# Shaping a nanobody against a bacterial response regulator

The binder covered a patch of helix and neighbouring loop on a bacterial two-component response regulator, where acidic side chains lay beside hydrophobic ones. All structures and binding effects described here came from computation, not measurement.

Target sequence: MVKILLVEDNEMNRDMLKRRLFRKGYEVFIAVDGAEGVELAHSKMPDLILMDMSLPVMDGWEATRQIKADPKTKAIPVIALTAHAMAGDREKCLAAGCNDYDTKPVEFSRLLDKIEVCLKKATAP

Starting nanobody (VHH): QVQLQESGGGLVQAGGSLRLSCAASERTLSSYSMGWFRQGPGKEREFAAAIYKITGITYYADSVKGRFTISRDNDKNTVYLQMNSLKPDDTAVYYCAARKDPGSVSYLSPEAYDYWGQGTQVTVSS

Residues are numbered sequentially along each chain, not by an antibody scheme. Initially, the binder's CDR2 loop lay along the target helix from Ala35 to Ser43 and reached target Val57 and Met58, while CDR3 met target Glu36 and Leu40. Each variant was built on the best design so far, called the template.

## 1. Ile54Asn and Gly103Val

Under Ile54Asn and Gly103Val, predicted binding was worse. Ile54 in CDR2 had rested against target Glu39, His42 and Ser43, while Gly103 in CDR3 had grazed target Glu36. The variant could not be placed reliably, so lost hydrophobic surface and crowding were only possible explanations. The template stayed.

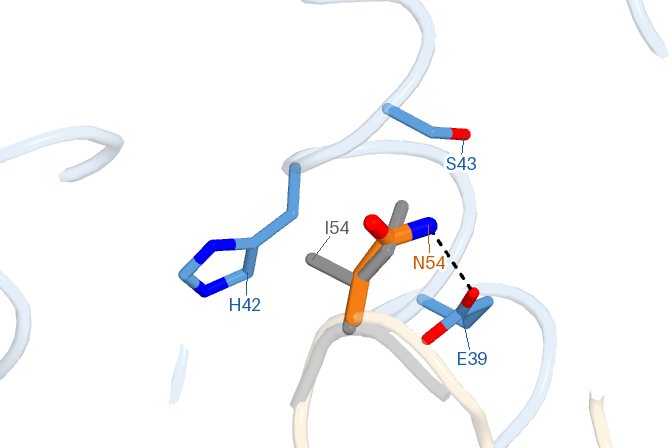
Ile54Asn beside target Glu39, His42 and Ser43, with the old side chain gray, the new one orange and target residues blue. Only one of the repeated predictions is pictured each time, with dashes for its possible hydrogen bonds; some don't hold up in repeat predictions, and the text doesn't count them.

## 2. Ile57Met and Ser109Arg

Ile57Met with Ser109Arg was worth a look, because it greatly improved predicted binding. Ile57 in CDR2 had contacted target Ala35, Val38 and Met58, whereas methionine only brushed Val38 and Gln66. Binder Tyr59 shifted from target Val57 to Ala35 and Met58, and binder Tyr52 gained a hydrogen bond to target Glu36. Position 109 in CDR3 made no lasting contact either way.

Unbranched methionine may have made room for Tyr59, and arginine may have complemented the acidic surface from a distance. Their contributions could not be separated, and both entered the template.

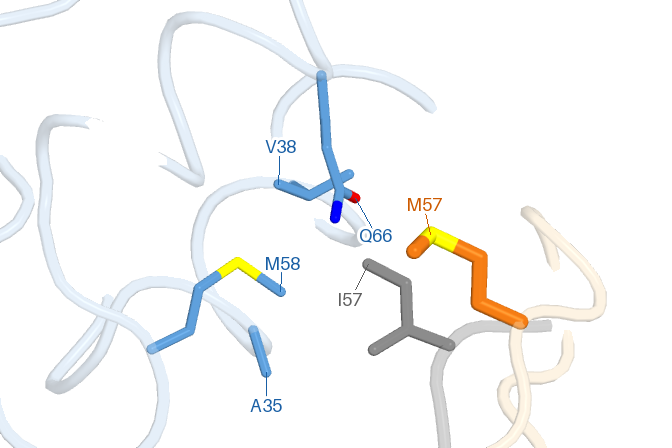
Ile57Met with target Ala35, Val38, Met58 and Gln66.

## 3. Thr55Asn and Met57His

Thr55Asn with Met57His was predicted to bind far more loosely than the template and was dropped. Thr55 in CDR2 had touched target His42 and hydrogen-bonded to Glu39 through both backbone and side chain. Asparagine may have fitted that geometry poorly, and histidine replaced flexible methionine with a ring, but no dependable structure emerged.

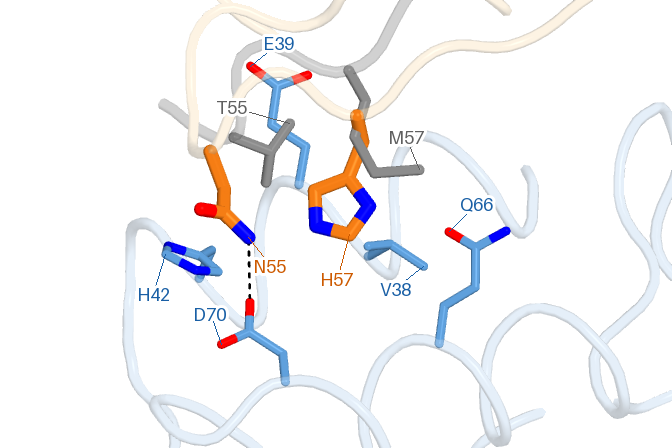
Thr55Asn and Met57His with target Val38, Glu39, His42, Gln66 and Asp70.

## 4. Tyr52Glu and Arg99Tyr

Judged against the template, Tyr52Glu and Arg99Tyr sharply diminished predicted binding. Both original residues had engaged target Glu36, Tyr52 by a hydrogen bond and Arg99 in CDR3 by a salt bridge. The variant's placement was uncertain, but adding negative charge and removing positive charge probably clashed with this acidic patch. Neither mutation was kept.

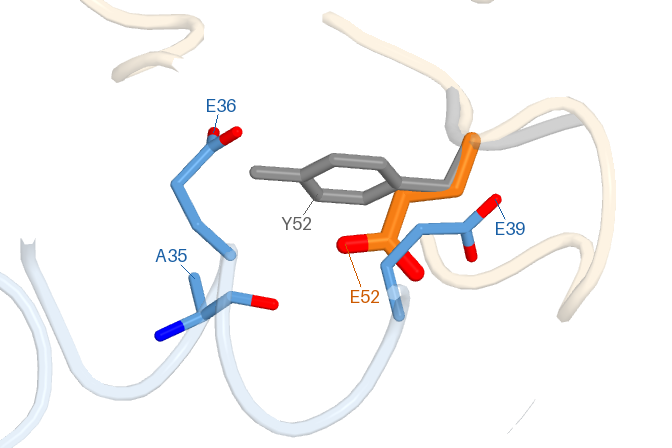
Tyr52Glu, overlaid on the template's pose, with target Ala35, Glu36 and Glu39.

## 5. Tyr59Val and Ser106Phe

Relative to the template, Tyr59Val and Ser106Phe greatly weakened the modelled association and were discarded. Tyr59 had covered target Ala35 and Met58, and Ser106 in CDR3 had hydrogen-bonded to target Asp33. Valine offered less reach and phenylalanine no hydroxyl, though without a reliable complex the cause remained open.

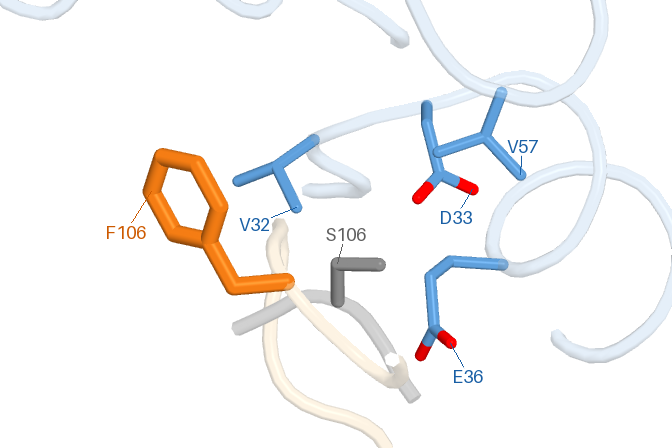
Ser106Phe, overlaid on the template's pose, with target Val32, Asp33, Glu36 and Val57.

## 6. Ile54Gly and Tyr107Phe

Under Ile54Gly and Tyr107Phe, predicted binding was far worse. Glycine kept the backbone hydrogen bond to target Glu39 but lost the packing against Glu39, His42 and Ser43. Phe107 in CDR3 preserved tyrosine's contacts with target Ala35, Glu36 and Val57. This suggested, without proving, that the missing isoleucine side chain mattered more. The template stood.

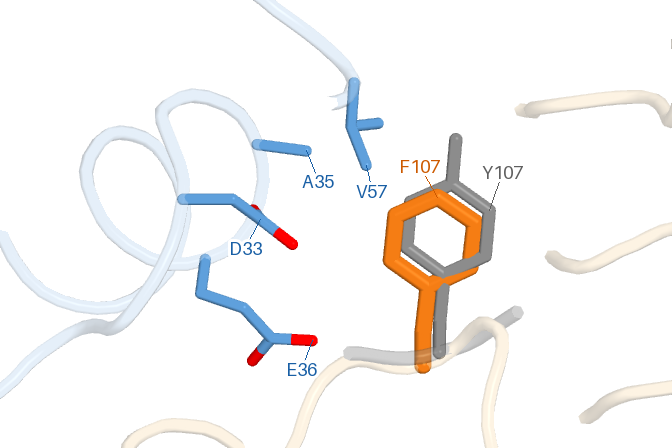
Tyr107Phe with target Asp33, Ala35, Glu36 and Val57.

## 7. Thr55Lys and Pro102Met

Thr55Lys with Pro102Met deserved a look, because it severely impaired predicted binding. Lysine might seem a natural partner for target Glu39, but it removed the short hydroxyl side chain already bonded there. Pro102 in CDR3 had only skimmed target Glu36, Glu39 and Leu40. No trustworthy structure resolved the cause, and both mutations were dropped.

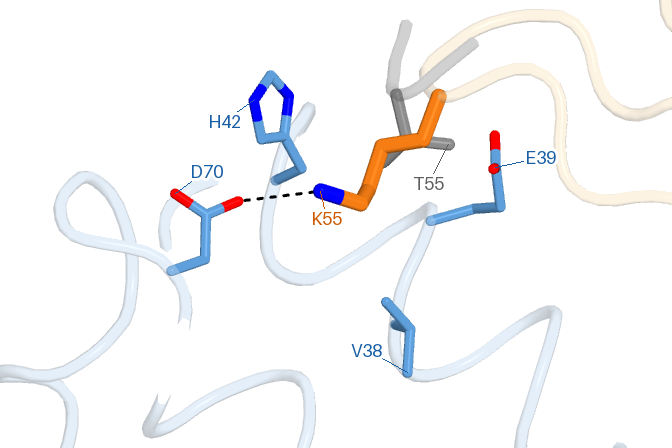
Thr55Lys with target Val38, Glu39, His42 and Asp70.

## 8. Tyr52His and Leu108Ile

Tyr52His with Leu108Ile was expected to bind far more loosely than the template and was set aside. Histidine may have been too short to reproduce tyrosine's bond to target Glu36, and isoleucine's branching may have disturbed the contact between CDR3 and target Val57. The variant's orientation was too uncertain to check either idea.

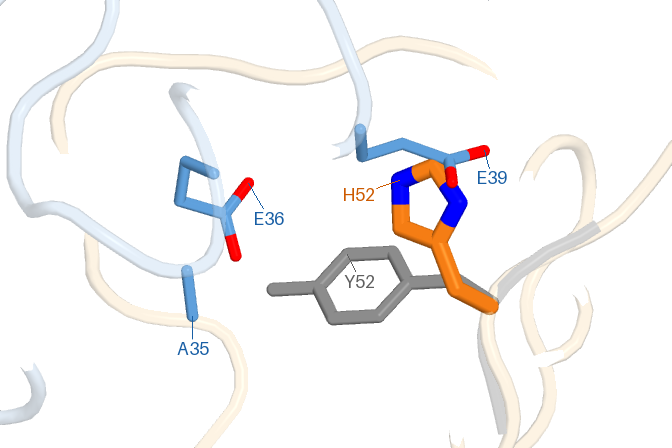
Tyr52His, overlaid on the template's pose, with target Ala35, Glu36 and Glu39.

## 9. Tyr52Trp and Ser106Met

Judged against the template, Tyr52Trp and Ser106Met conferred much poorer predicted binding. Tryptophan still lay against target Glu36 and Glu39 but lost the Ala35 contact and the Glu36 hydrogen bond. Methionine traded serine's bond to target Asp33 for contacts with Val32 and Pro56. Binder Gly103 also lost its backbone bonds to target Val32 and Glu36, suggesting that added bulk had displaced CDR3. Neither mutation was retained.

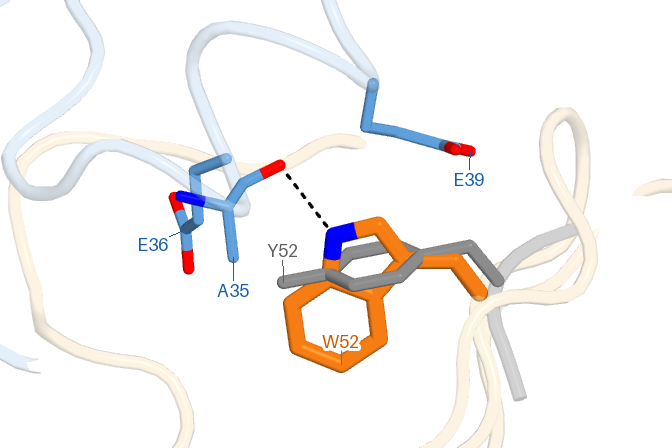
Tyr52Trp with target Ala35, Glu36 and Glu39.

## 10. Ile54His and Tyr59Val

Relative to the template, Ile54His and Tyr59Val weakened the predicted association. Histidine lost contact with target His42, and valine only grazed target Ala35 and Val57. Binder Met57 took over target Ala35 and Met58, but apparently could not compensate, as binder Tyr52 and Gly103 also lost hydrogen bonds. The template was unchanged.

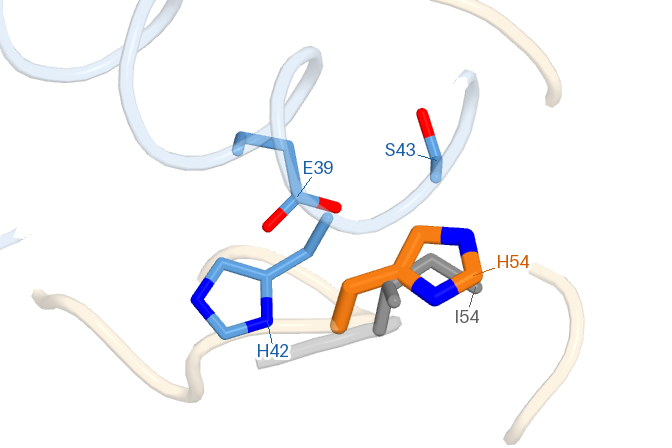
Ile54His with target Glu39, His42 and Ser43.

## 11. Ser104Leu and Tyr107His

Under Ser104Leu and Tyr107His, both in CDR3, predicted binding was better. Leucine settled against target Ile30, which serine had scarcely reached. His107 kept the backbone bond to target Glu36 but gave up packing against Ala35 and Val57. Binder Met57 gained contact with target Val38, while binder Ser106 lost its bond to target Asp33. The new hydrophobic contacts plausibly outweighed the losses, and both mutations joined the template.

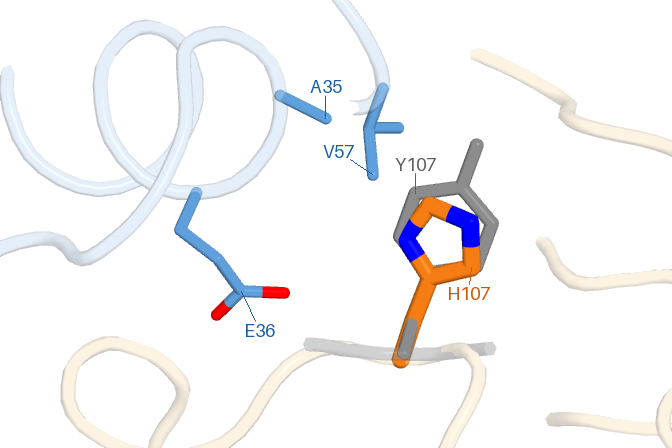
Tyr107His with target Ala35, Glu36 and Val57.

## 12. Arg99Tyr and Leu104Gly

Arg99Tyr with Leu104Gly merited attention, because it greatly impaired predicted binding. Tyrosine made no persistent contact in place of the salt bridge to target Glu36, and glycine merely brushed target Arg14, Ile30 and Val32. Binder Tyr52 also lost its hydrogen bond. Contacts gained elsewhere apparently could not replace a charge pair and a hydrophobic anchor, and the variant was discarded.

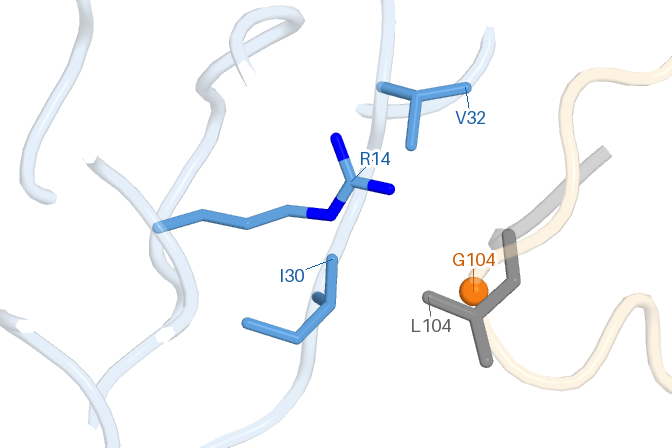
Leu104Gly with target Arg14, Ile30 and Val32.

## 13. Tyr32Phe and Pro102Val

Tyr32Phe with Pro102Val was predicted to bind more tightly than the template and replaced it. Binder position 32, in CDR1, made no stable contact before or after. Valine rested against target Glu39 and Leu40, as proline had by this stage. The contacts did not explain the gain.

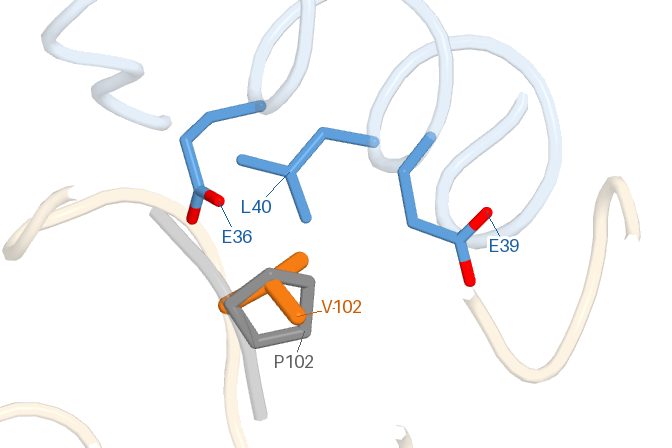
Pro102Val with target Glu36, Glu39 and Leu40.

## 14. Tyr52Leu and Val105Gly

Judged against the template, Tyr52Leu and Val105Gly greatly diminished predicted binding and left the binder's placement unresolved. Leucine lacked the ring and hydroxyl that had engaged target Ala35, Glu36 and Glu39. Val105 had only lightly touched target Val32 and Glu36, but glycine may have loosened CDR3. Both mutations were dropped.

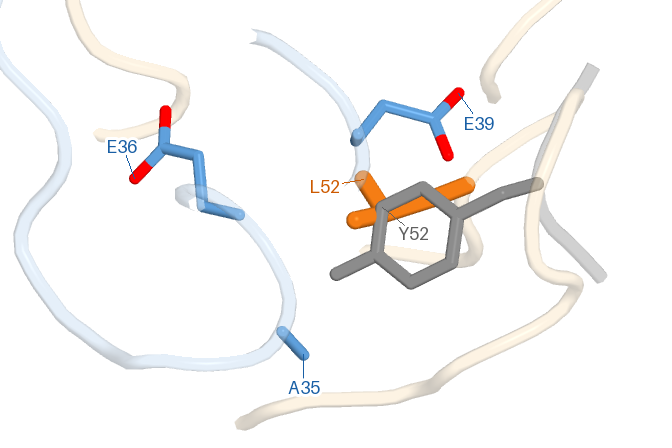
Tyr52Leu with target Ala35, Glu36 and Glu39.

## 15. Met57Tyr and Ser106Ile

Relative to the template, Met57Tyr and Ser106Ile markedly weakened the computed association. Position 57 left target Gln66 for Ala35 and Met58, while binder Tyr59 retreated to target Val57 and binder Tyr52 lost its hydrogen bond. This resembled the starting arrangement, suggesting that binder positions 57 and 59 competed for one patch. Ile106 reached target Pro56 and may also have contributed. The template stayed.

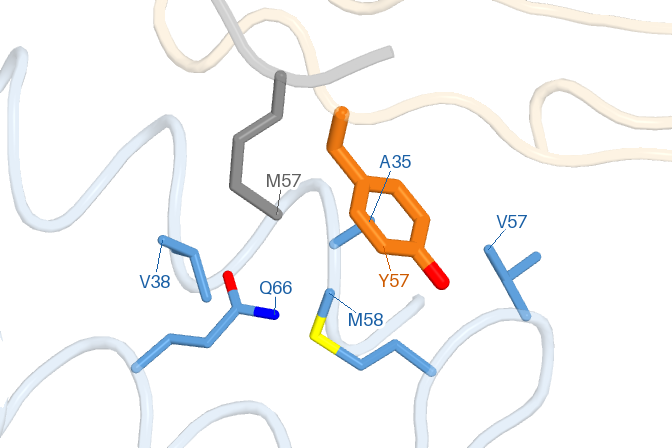
Met57Tyr with target Ala35, Val38, Val57, Met58 and Gln66.

## 16. Val105Pro and Ala112Gly

Under Val105Pro and Ala112Gly, predicted binding was far worse. Neither new CDR3 residue steadily touched the target, yet binder Tyr52 lost its bond to target Glu36, and binder Met57 and Tyr59 lost packing against target Gln66 and Ala35, respectively. Proline restricts a backbone and glycine frees it, so an altered loop shape was plausible. Neither was kept.

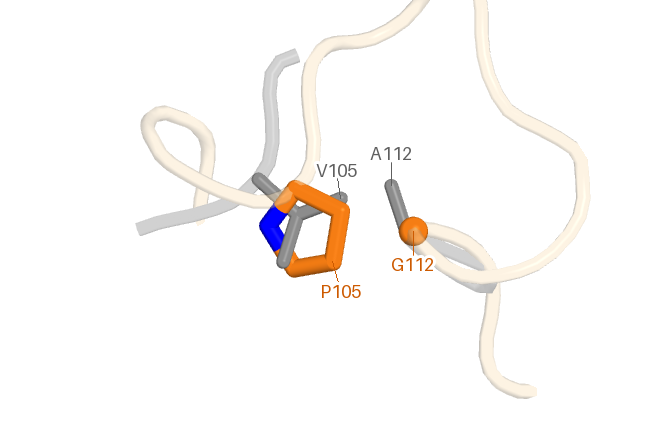
Val105Pro and Ala112Gly, with the old binder overlaid on the new pose and no target residue near enough to draw.

## 17. Lys53Leu and Tyr59Val

Lys53Leu with Tyr59Val was worth examining, because it strongly impaired predicted binding. Position 53 in CDR2 lost its backbone hydrogen bond to target Glu39, along with a positive charge. Val59 contacted target Val57, leaving Ala35 and Met58 to binder Met57. Tyr59Val had accompanied a smaller loss in variant 10, so Lys53Leu may have added to the damage. Both were discarded.

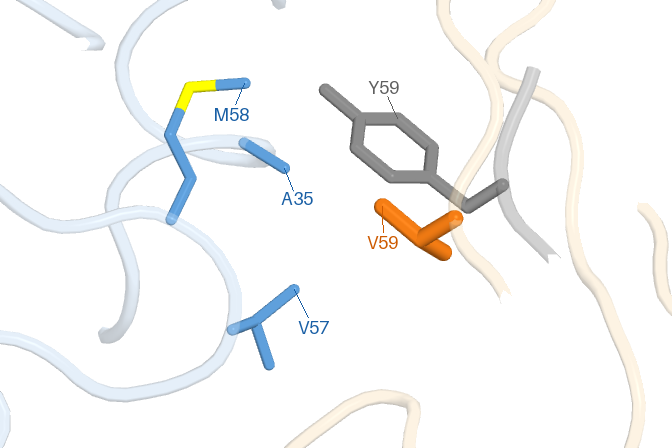
Tyr59Val with target Ala35, Val57 and Met58.

## What this target wanted from a binder

Variant 13 was the best overall, with far better predicted binding than the start and a confidently modelled interface. It carried Tyr32Phe, Ile57Met, Pro102Val, Ser104Leu, Tyr107His and Ser109Arg.

Final sequence: QVQLQESGGGLVQAGGSLRLSCAASERTLSSFSMGWFRQGPGKEREFAAAIYKITGMTYYADSVKGRFTISRDNDKNTVYLQMNSLKPDDTAVYYCAARKDVGLVSHLRPEAYDYWGQGTQVTVSS

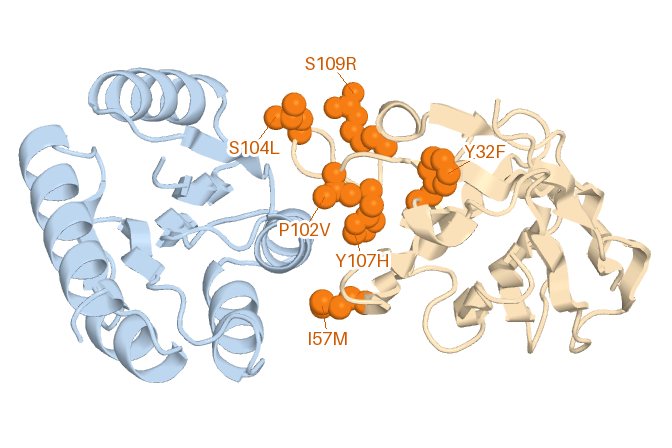
The final complex, with the target pale blue, the binder pale orange and side chains that differ from the start as orange spheres.

Because mutations came in pairs, individual preferences remained inferences. The predictions favored surrounding the target's two glutamates with polar partners. Glu36 took a salt bridge from binder Arg99 and hydrogen bonds from binder Tyr52 and the Gly103 backbone. Glu39 took bonds from the backbone of binder residues 53 to 55 and the Thr55 hydroxyl.

Around this core, they favored aliphatic binder side chains: Ile54 against target His42 and Ser43, Val102 against target Leu40, Leu104 against target Ile30, and Leu108 against target Val57. They also favored flexible methionine at binder position 57, with aromatic Tyr59 covering target Ala35 and Met58.

The predictions argued against replacing binder Tyr52, Thr55 or Arg99, shrinking positions 54, 59 or 104, enlarging Ser106, placing a ring at 57, or putting glycine or proline at 105.